The target is the viral A-type inclusion protein from Gilvibacter.

Target sequence, possibly a single domain of the protein: MNLRHFLSVIVASLALLSCQNEMEAVVAVHDELMPKMTTISRLQEQLSESLPDSIRSEKQQAVIDELEAANDAMMDWMQDFGTAFDFEEINKGKPLTAAKQDSLKKYALSVQALKTQMLAAIANGQKAFETLKQNR

Starting nanobody, numbered sequentially along the chain: EVQLVESGGGLVQAGGSLRLSCAASGSISSVKLMGWYRQAPGKQRVVVASIDSDGDTAYSNSVKGRFTISRDNAKNTVYLQMNSLKPEDTAVYYCWLVGPRGLFYWGQGTQVTVSS

Predicted starting complex, target first:
């Protein structure tokens, strides 16, 4: 094995580790966000029960809609992600094609945007619910 | 890999009941979150019910008190008992489950039609 072949093997190995690291980072955010779906559903439920349609302000309705939209976005993201990558690529470290490596970078960005959306919806929903409790 | 198959849909009069079943091709005992969503033609999906591994449930406001989600880990099956059905409940109903590591599974759906 000459020096050029040895260096080529090292570069290829580092590229594979970089792709595996990025997949793990995306998966870690998904796993962090999954239990927040339950938090969002319960908060949406609490607000809807406390604010029947006849007394709900436009601002309160927007908070309820934001919670629903956040869970819908999580469902959409998961469906798209599961269509883009197969089980072996997600769970077994199967190498990605160049096109799938480019897609993974997009999912790395979109999962962060999703996290921001879900956390904001939860914060706004919690604030709205606490305001209701204080105004009683 | 898990496959999900929904059944139990059909045509029913308003006020009637249906029980949907979702058979999984593998064990659901380790699944941490699963549920049902519905989609009417030309509309966005709506999550109607979920159940976690502790058995805790959540429902959309539109179905709370009328629908009950349950899971039978021994049979690898999820159920949706739908009572007091209304025309606005008309949709294709899909069961879904969230696996670890970004895995998400859903079935082909079962049609529920509620006539007035």
């Amino acid at each position: 094995m000459n020096l050029r072949h040895f260096l080529s093997v090292i570069v290829a190995s580092l590229a594979l580790l970089s792709c595996q690291n990025e997949m793990e980072a995306v998966v870690a955010v998904h796993d962090e966000l999954m239990p927040k779906m339950t938090t969002i559903s319960r908060l949406q439920e609490q607000l809807s029960e406390s604010l029947p349609d006849s007394i709900r302000s436009e601002k309160q309705q927007a908070v309820i809609d934001e919670l629903e939209a956040a869970n819908d976005a999580m469902m959409d993201w998961m469906q798209d992600f599961g269509t883009a990558f197969d089980f072996e690529e997600i769970n077994k470290g199967k190498p990605l094609t160049a096109a799938k490596q480019d897609s993974l970078k997009k999912y790395a960005l979109s999962v962060q945007a999703l996290k921001t959306q879900m956390l904001a919806a939860i914060a706004n929903g919690q604030k709205a619910f606490e305001t209701l409790k204080q105004n009683r | 890999e898990v496959q999900l198959v929904e059944s139990g849909g059909g045509l029913v009069q308003a006020g009637g009941s249906l029980r949907l079943s979702c058979a999984a091709s593998g064990s659901i005992s380790s699944v941490k979150l699963m549920g049902w969503y519905r989609q009417a033609p030309g509309k966005q999906r709506v999550v109607v019910a979920s159940i976690d591994s502790d058995g805790d449930t959540a429902y959309s406001n539109s179905v709370k008190g009328r629908f009950t989600i349950s899971r039978d880990n021994a049979k690898n099956t999820v159920y949706l008992q739908m009572n007091s059905l209304k025309p606005e409940d008309t949709a294709v109903y899909y069961c879904w489950l969230v696996g670890p590591r970004g895995l998400f599974y859903w079935g082909q759906g079962t049609q529920v039609t509620v006539s007035s």

All structures and changes in binding described here are computed predictions, not measurements.

The first design changes A to V at position 58, in the binder's CDR2, where the alanine rests against target S41. The binder carrying this mutation is predicted to bind far less well than the starting nanobody, which remains the working design. The modelled complex is too uncertain for new contacts to be read. A plausible inference is that the space beside S41 admits a methyl group but not a branched side chain.

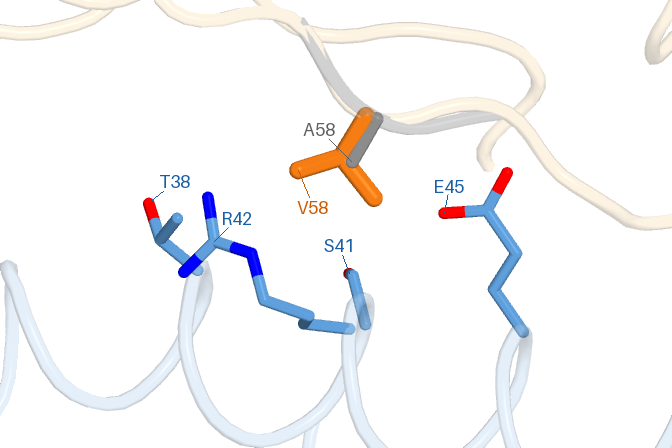
A to V at position 58, with the old side chain in gray, the new one in orange, and target T38, S41, R42 and E45 in blue. Throughout, dashed lines are the polar contacts of just the one model drawn; the discussion ignores those that don't recur across predictions.

The next mutation is G to Y at position 99, in CDR3, where the glycine only grazes target H30. For this change, the model expects binding to rise, and Y99 enters the working design. The tyrosine also only grazes H30, while elsewhere binder R45 gains a salt bridge with target D72. Local contacts do not explain the improvement, although replacing a flexible glycine may steady the loop.

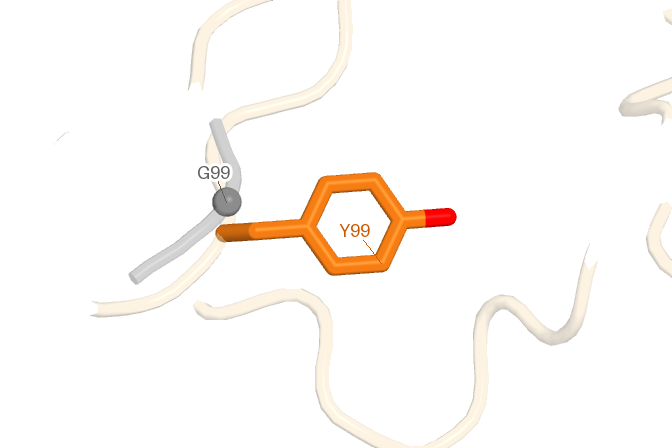
G to Y at position 99, with no target residue near enough to be drawn.

In CDR1, L to V at position 33 shortens a side chain that lies against target M37. With this mutation applied, predicted binding is roughly maintained, and the working design keeps its leucine. Valine merely brushes target M34 and T38. Binder D52 and W96 settle against target T38 and M37, respectively, while hydrogen bonds from binder R45 to target Q79 and from the binder's G102 backbone to target D31 disappear. These gains and losses may offset one another.

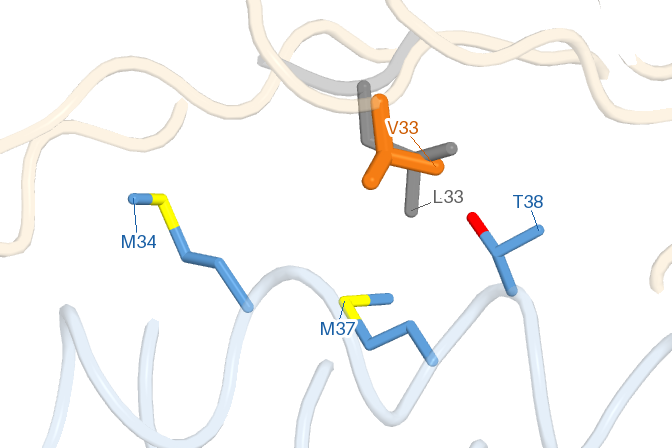
L to V at position 33, beside target M34, M37 and T38.

R to L at position 101 alters a CDR3 residue that forms a salt bridge with target E24 and leans on V27. The arginine also hydrogen-bonds to the backbone of target I90 and, through its own backbone, to target D31. The leucine design is predicted to underperform the working design by a wide margin, and it cannot be placed reliably on the target. Leucine retains hydrocarbon surface but lacks the charge, reach and side-chain donors that probably anchor this loop.

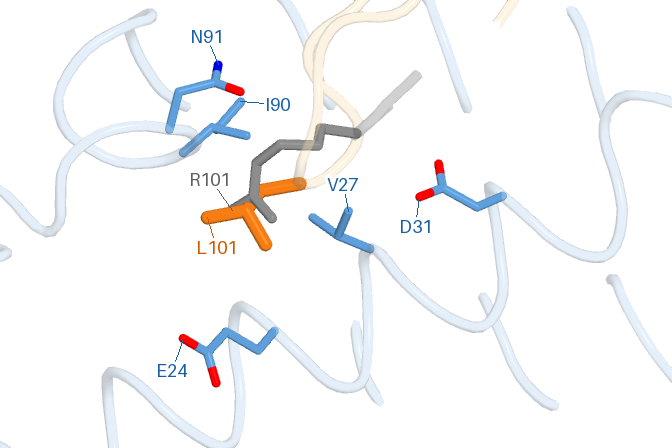
R to L at position 101, among target E24, V27, D31, I90 and N91.

Another design changes L to H at position 33, putting a polar ring in place of the CDR1 leucine that contacts target M37. Here the model expects binding to fall sharply. Histidine still meets M37, and it adds both packing and a hydrogen bond with target T38, so the contacts alone do not account for the loss. Stripping water from a polar ring beside methionine may cost more than the hydrogen bond returns.

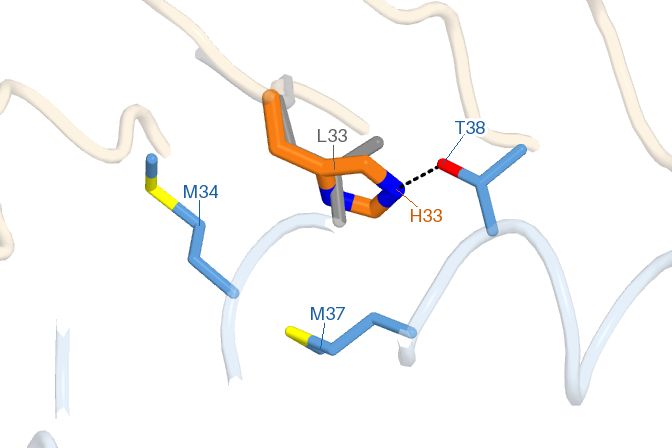
L to H at position 33, with target M34, M37 and T38.

F to H at position 104 replaces the CDR3 ring that sits against target M75, M78 and Q79. With histidine in place, computed binding is greatly reduced. No dependable arrangement of the complex emerges. The likely reason is that the methionine-rich patch suits a nonpolar phenyl ring better than a smaller, more polar imidazole.

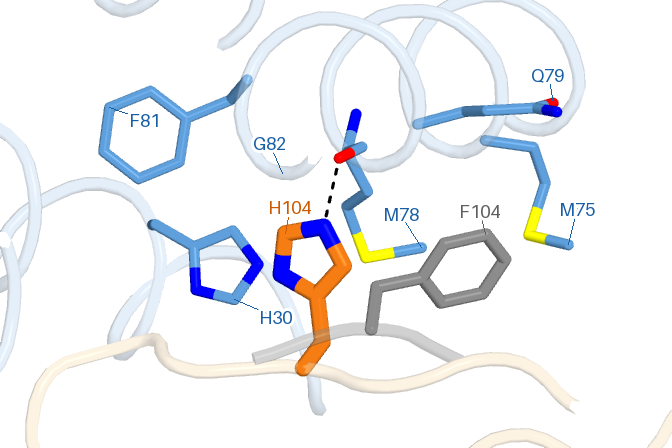
F to H at position 104, with target residues including M75, M78, Q79 and F81.

F to W at position 104 offers a larger ring to the same target residues, M75, M78 and Q79. This binder is predicted to fall far short of the working design. Tryptophan keeps only the packing with M78. Binder R101 gains contact with target N91, but binder W96 and K64 lose their packing against target M75 and E49, respectively, and the binder's G102 backbone loses its bond to target D31. Taken with the histidine result, this suggests that the site selects for the size and shape of phenylalanine as well as its nonpolar character.

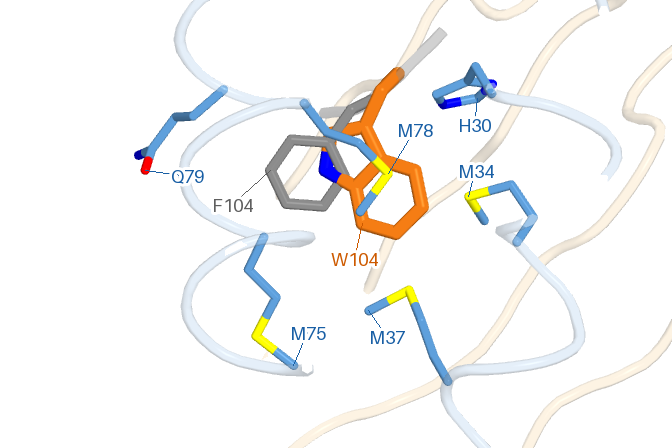
F to W at position 104, with target H30, M34, M37, M75, M78 and Q79.

R to S at position 101 puts a small polar residue in place of the CDR3 arginine that engages target E24, V27, D31 and I90. For serine, the model expects a steep drop in binding, and it yields no trustworthy structure of the complex. Since neither leucine nor serine substitutes, the position probably depends on a long, positively charged side chain that can reach E24.

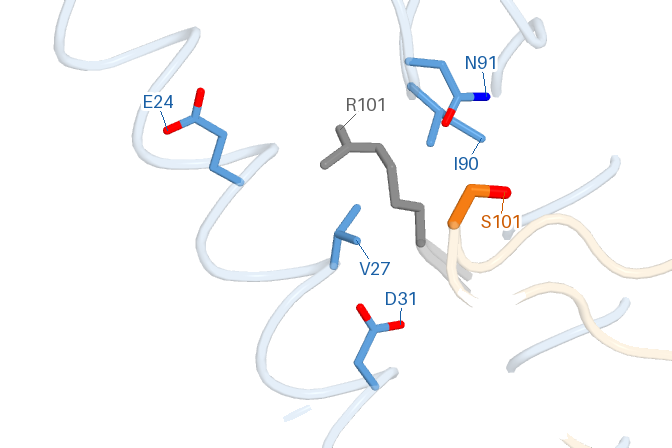
R to S at position 101, among target E24, V27, D31, I90 and N91.

In CDR2, T to R at position 57 changes a residue whose backbone hydrogen-bonds to target R42. With this mutation, binding is expected to stay about level, and the threonine is retained. The new arginine makes only glancing contact with target R42 and E45, forming no salt bridge with the glutamate. The side chain at this position appears to contribute little.

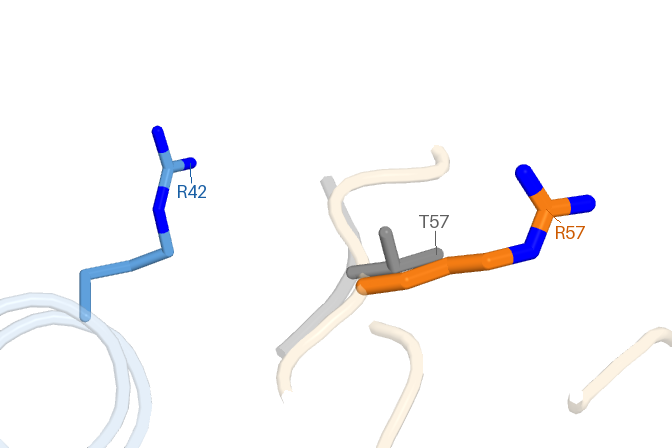
T to R at position 57, near target R42.

L to D at position 33 brings a negative charge to the CDR1 site where leucine meets target M37. The binder carrying aspartate is predicted to underperform the working design. It trades the M37 packing for a hydrogen bond to target T38, and binder L103 loses its packing against target I90. Valine is tolerated here while histidine and aspartate are not, which suggests that nonpolar character matters more than a bond to T38.

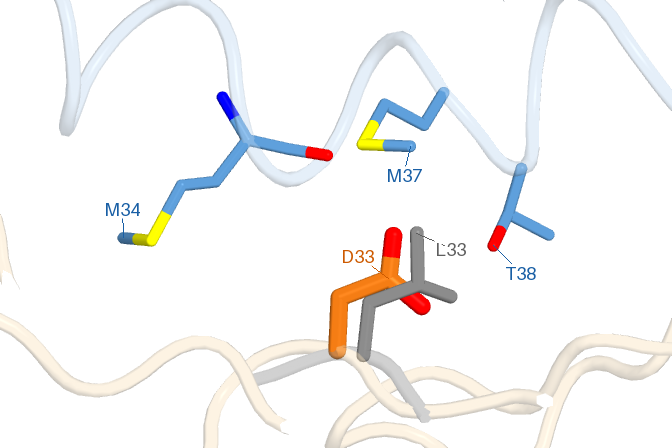
L to D at position 33, beside target M34, M37 and T38.

D to H at position 52 changes a CDR2 residue that lies just within reach of target T38. The model expects binding to fall a long way. Histidine touches T38 just as lightly, while in CDR3 binder L103 gains contact with target N91 and the binder's G102 backbone loses its hydrogen bond to target H30. Nothing in the local contacts explains so large an effect, though the bulkier ring may shift how the binder sits.

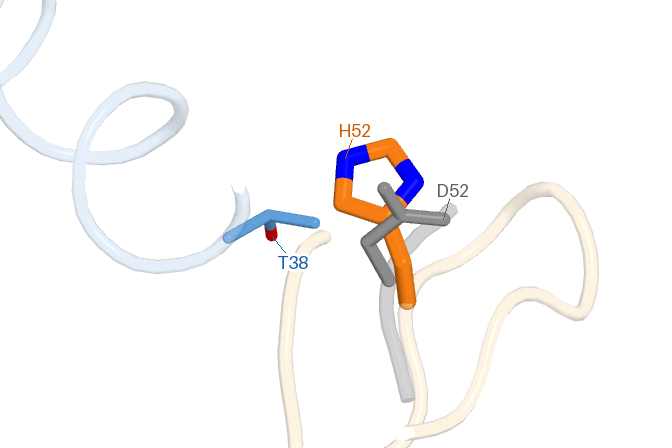
D to H at position 52, next to target T38.

G to A at position 102 adds a methyl group to a CDR3 residue whose backbone hydrogen-bonds to target H30 and D31. With alanine in place, predicted binding is enhanced, and A102 joins Y99 in the working design. The backbone bond to D31 persists, and the bond to H30 gives way to packing against target H30 and F81. The methyl group probably fills a small space by these rings, and it may also restrain the loop.

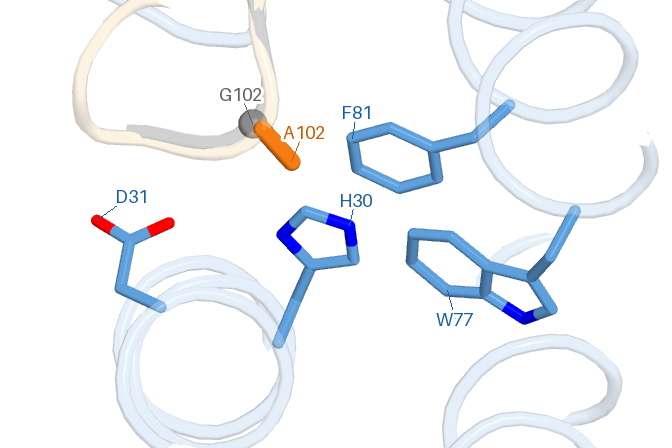
G to A at position 102, with target H30, D31, W77 and F81.

D to E at position 52 lengthens the CDR2 aspartate, which in the current working design hydrogen-bonds to target T38. The resulting binder is predicted to bind less well, so aspartate stays. Glutamate keeps the bond and also packs against T38, and binder Y37 gains a hydrogen bond to target Q79, but binder A58 loses its packing with target S41. Both replacements tried at position 52 are larger than aspartate, so a need for a short side chain is a reasonable inference.

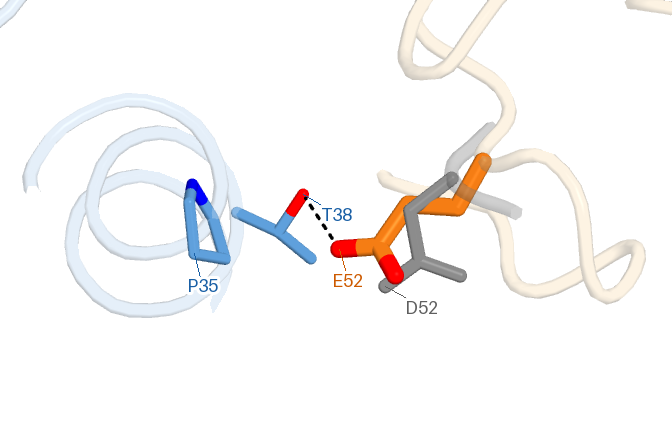
D to E at position 52, beside target P35 and T38.

In CDR1, K to M at position 32 replaces a lysine that only skims target M34. For methionine, the model expects binding to rise, and M32 is carried forward with Y99 and A102. The new side chain lies against both D31 and M34 of the target. A flexible, uncharged chain can probably settle on this surface without the cost of desolvating a lysine's charge.

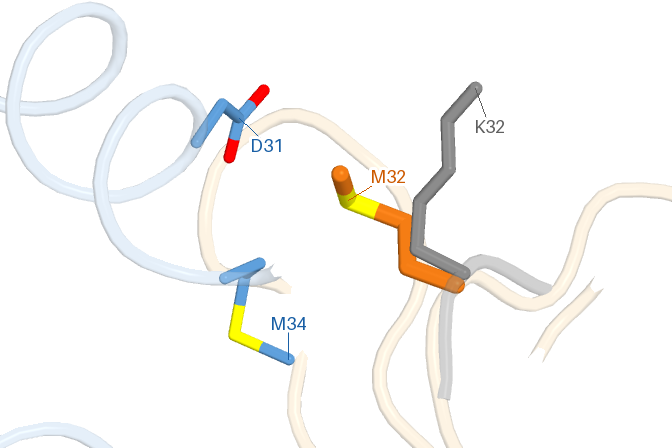
K to M at position 32, with target D31 and M34.

D to E at position 56 extends a CDR2 side chain that makes slight contact with target T38 and R42. With the longer acid, modelled binding is essentially maintained, and the working design is unchanged. Glutamate forms a salt bridge with R42, but the benefit may be cancelled by the cost of desolvating the charges and ordering a longer chain.

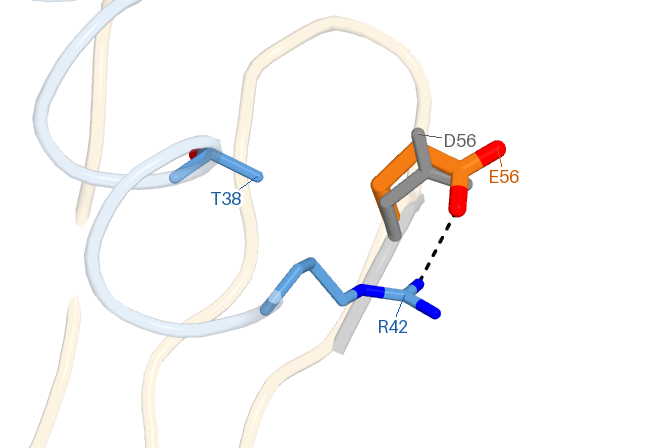
D to E at position 56, near target T38 and R42.

The best design overall combines K to M at position 32, G to Y at position 99 and G to A at position 102. It is predicted to bind far better than the starting nanobody, and its interface is modelled with confidence.

Final sequence: EVQLVESGGGLVQAGGSLRLSCAASGSISSVMLMGWYRQAPGKQRVVVASIDSDGDTAYSNSVKGRFTISRDNAKNTVYLQMNSLKPEDTAVYYCWLVYPRALFYWGQGTQVTVSS

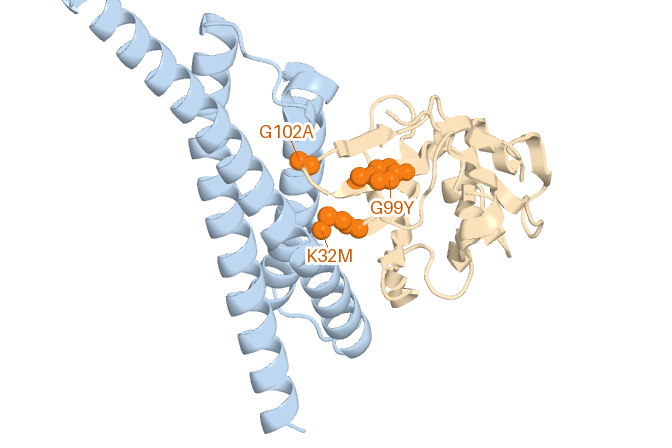
The whole final complex, with the target in pale blue, the binder in pale orange, and binder side chains M32, Y99 and A102 as orange spheres.

On this helical target, the predictions favor closely fitted nonpolar side chains supported by well-placed charges. In CDR3, they favor arginine at position 101 to pair with target E24, phenylalanine at 104 against target M75, M78 and Q79, and alanine at 102 beside target H30 and F81. Tyrosine is preferred to glycine at 99, though it makes little contact. In CDR1, methionine at 32 and an aliphatic residue at 33 suit target M34 and M37, while CDR2 does best with a short aspartate at 52 and a small alanine at 58.

Other binder residues support the modelled interface but are untested by mutation. V47, W96 and V98 cover target methionines, L103 meets target F87 and I90, and the framework supplies salt bridges from R45 to target D76 and from K64 to target E45 and E49.

The predictions disfavor giving up the arginine at 101, exchanging the ring at 104, placing polar residues at 33, and adding bulk at 52 or 58. A new hydrogen bond to target T38 or salt bridge to target R42 is not enough by itself to improve predicted binding.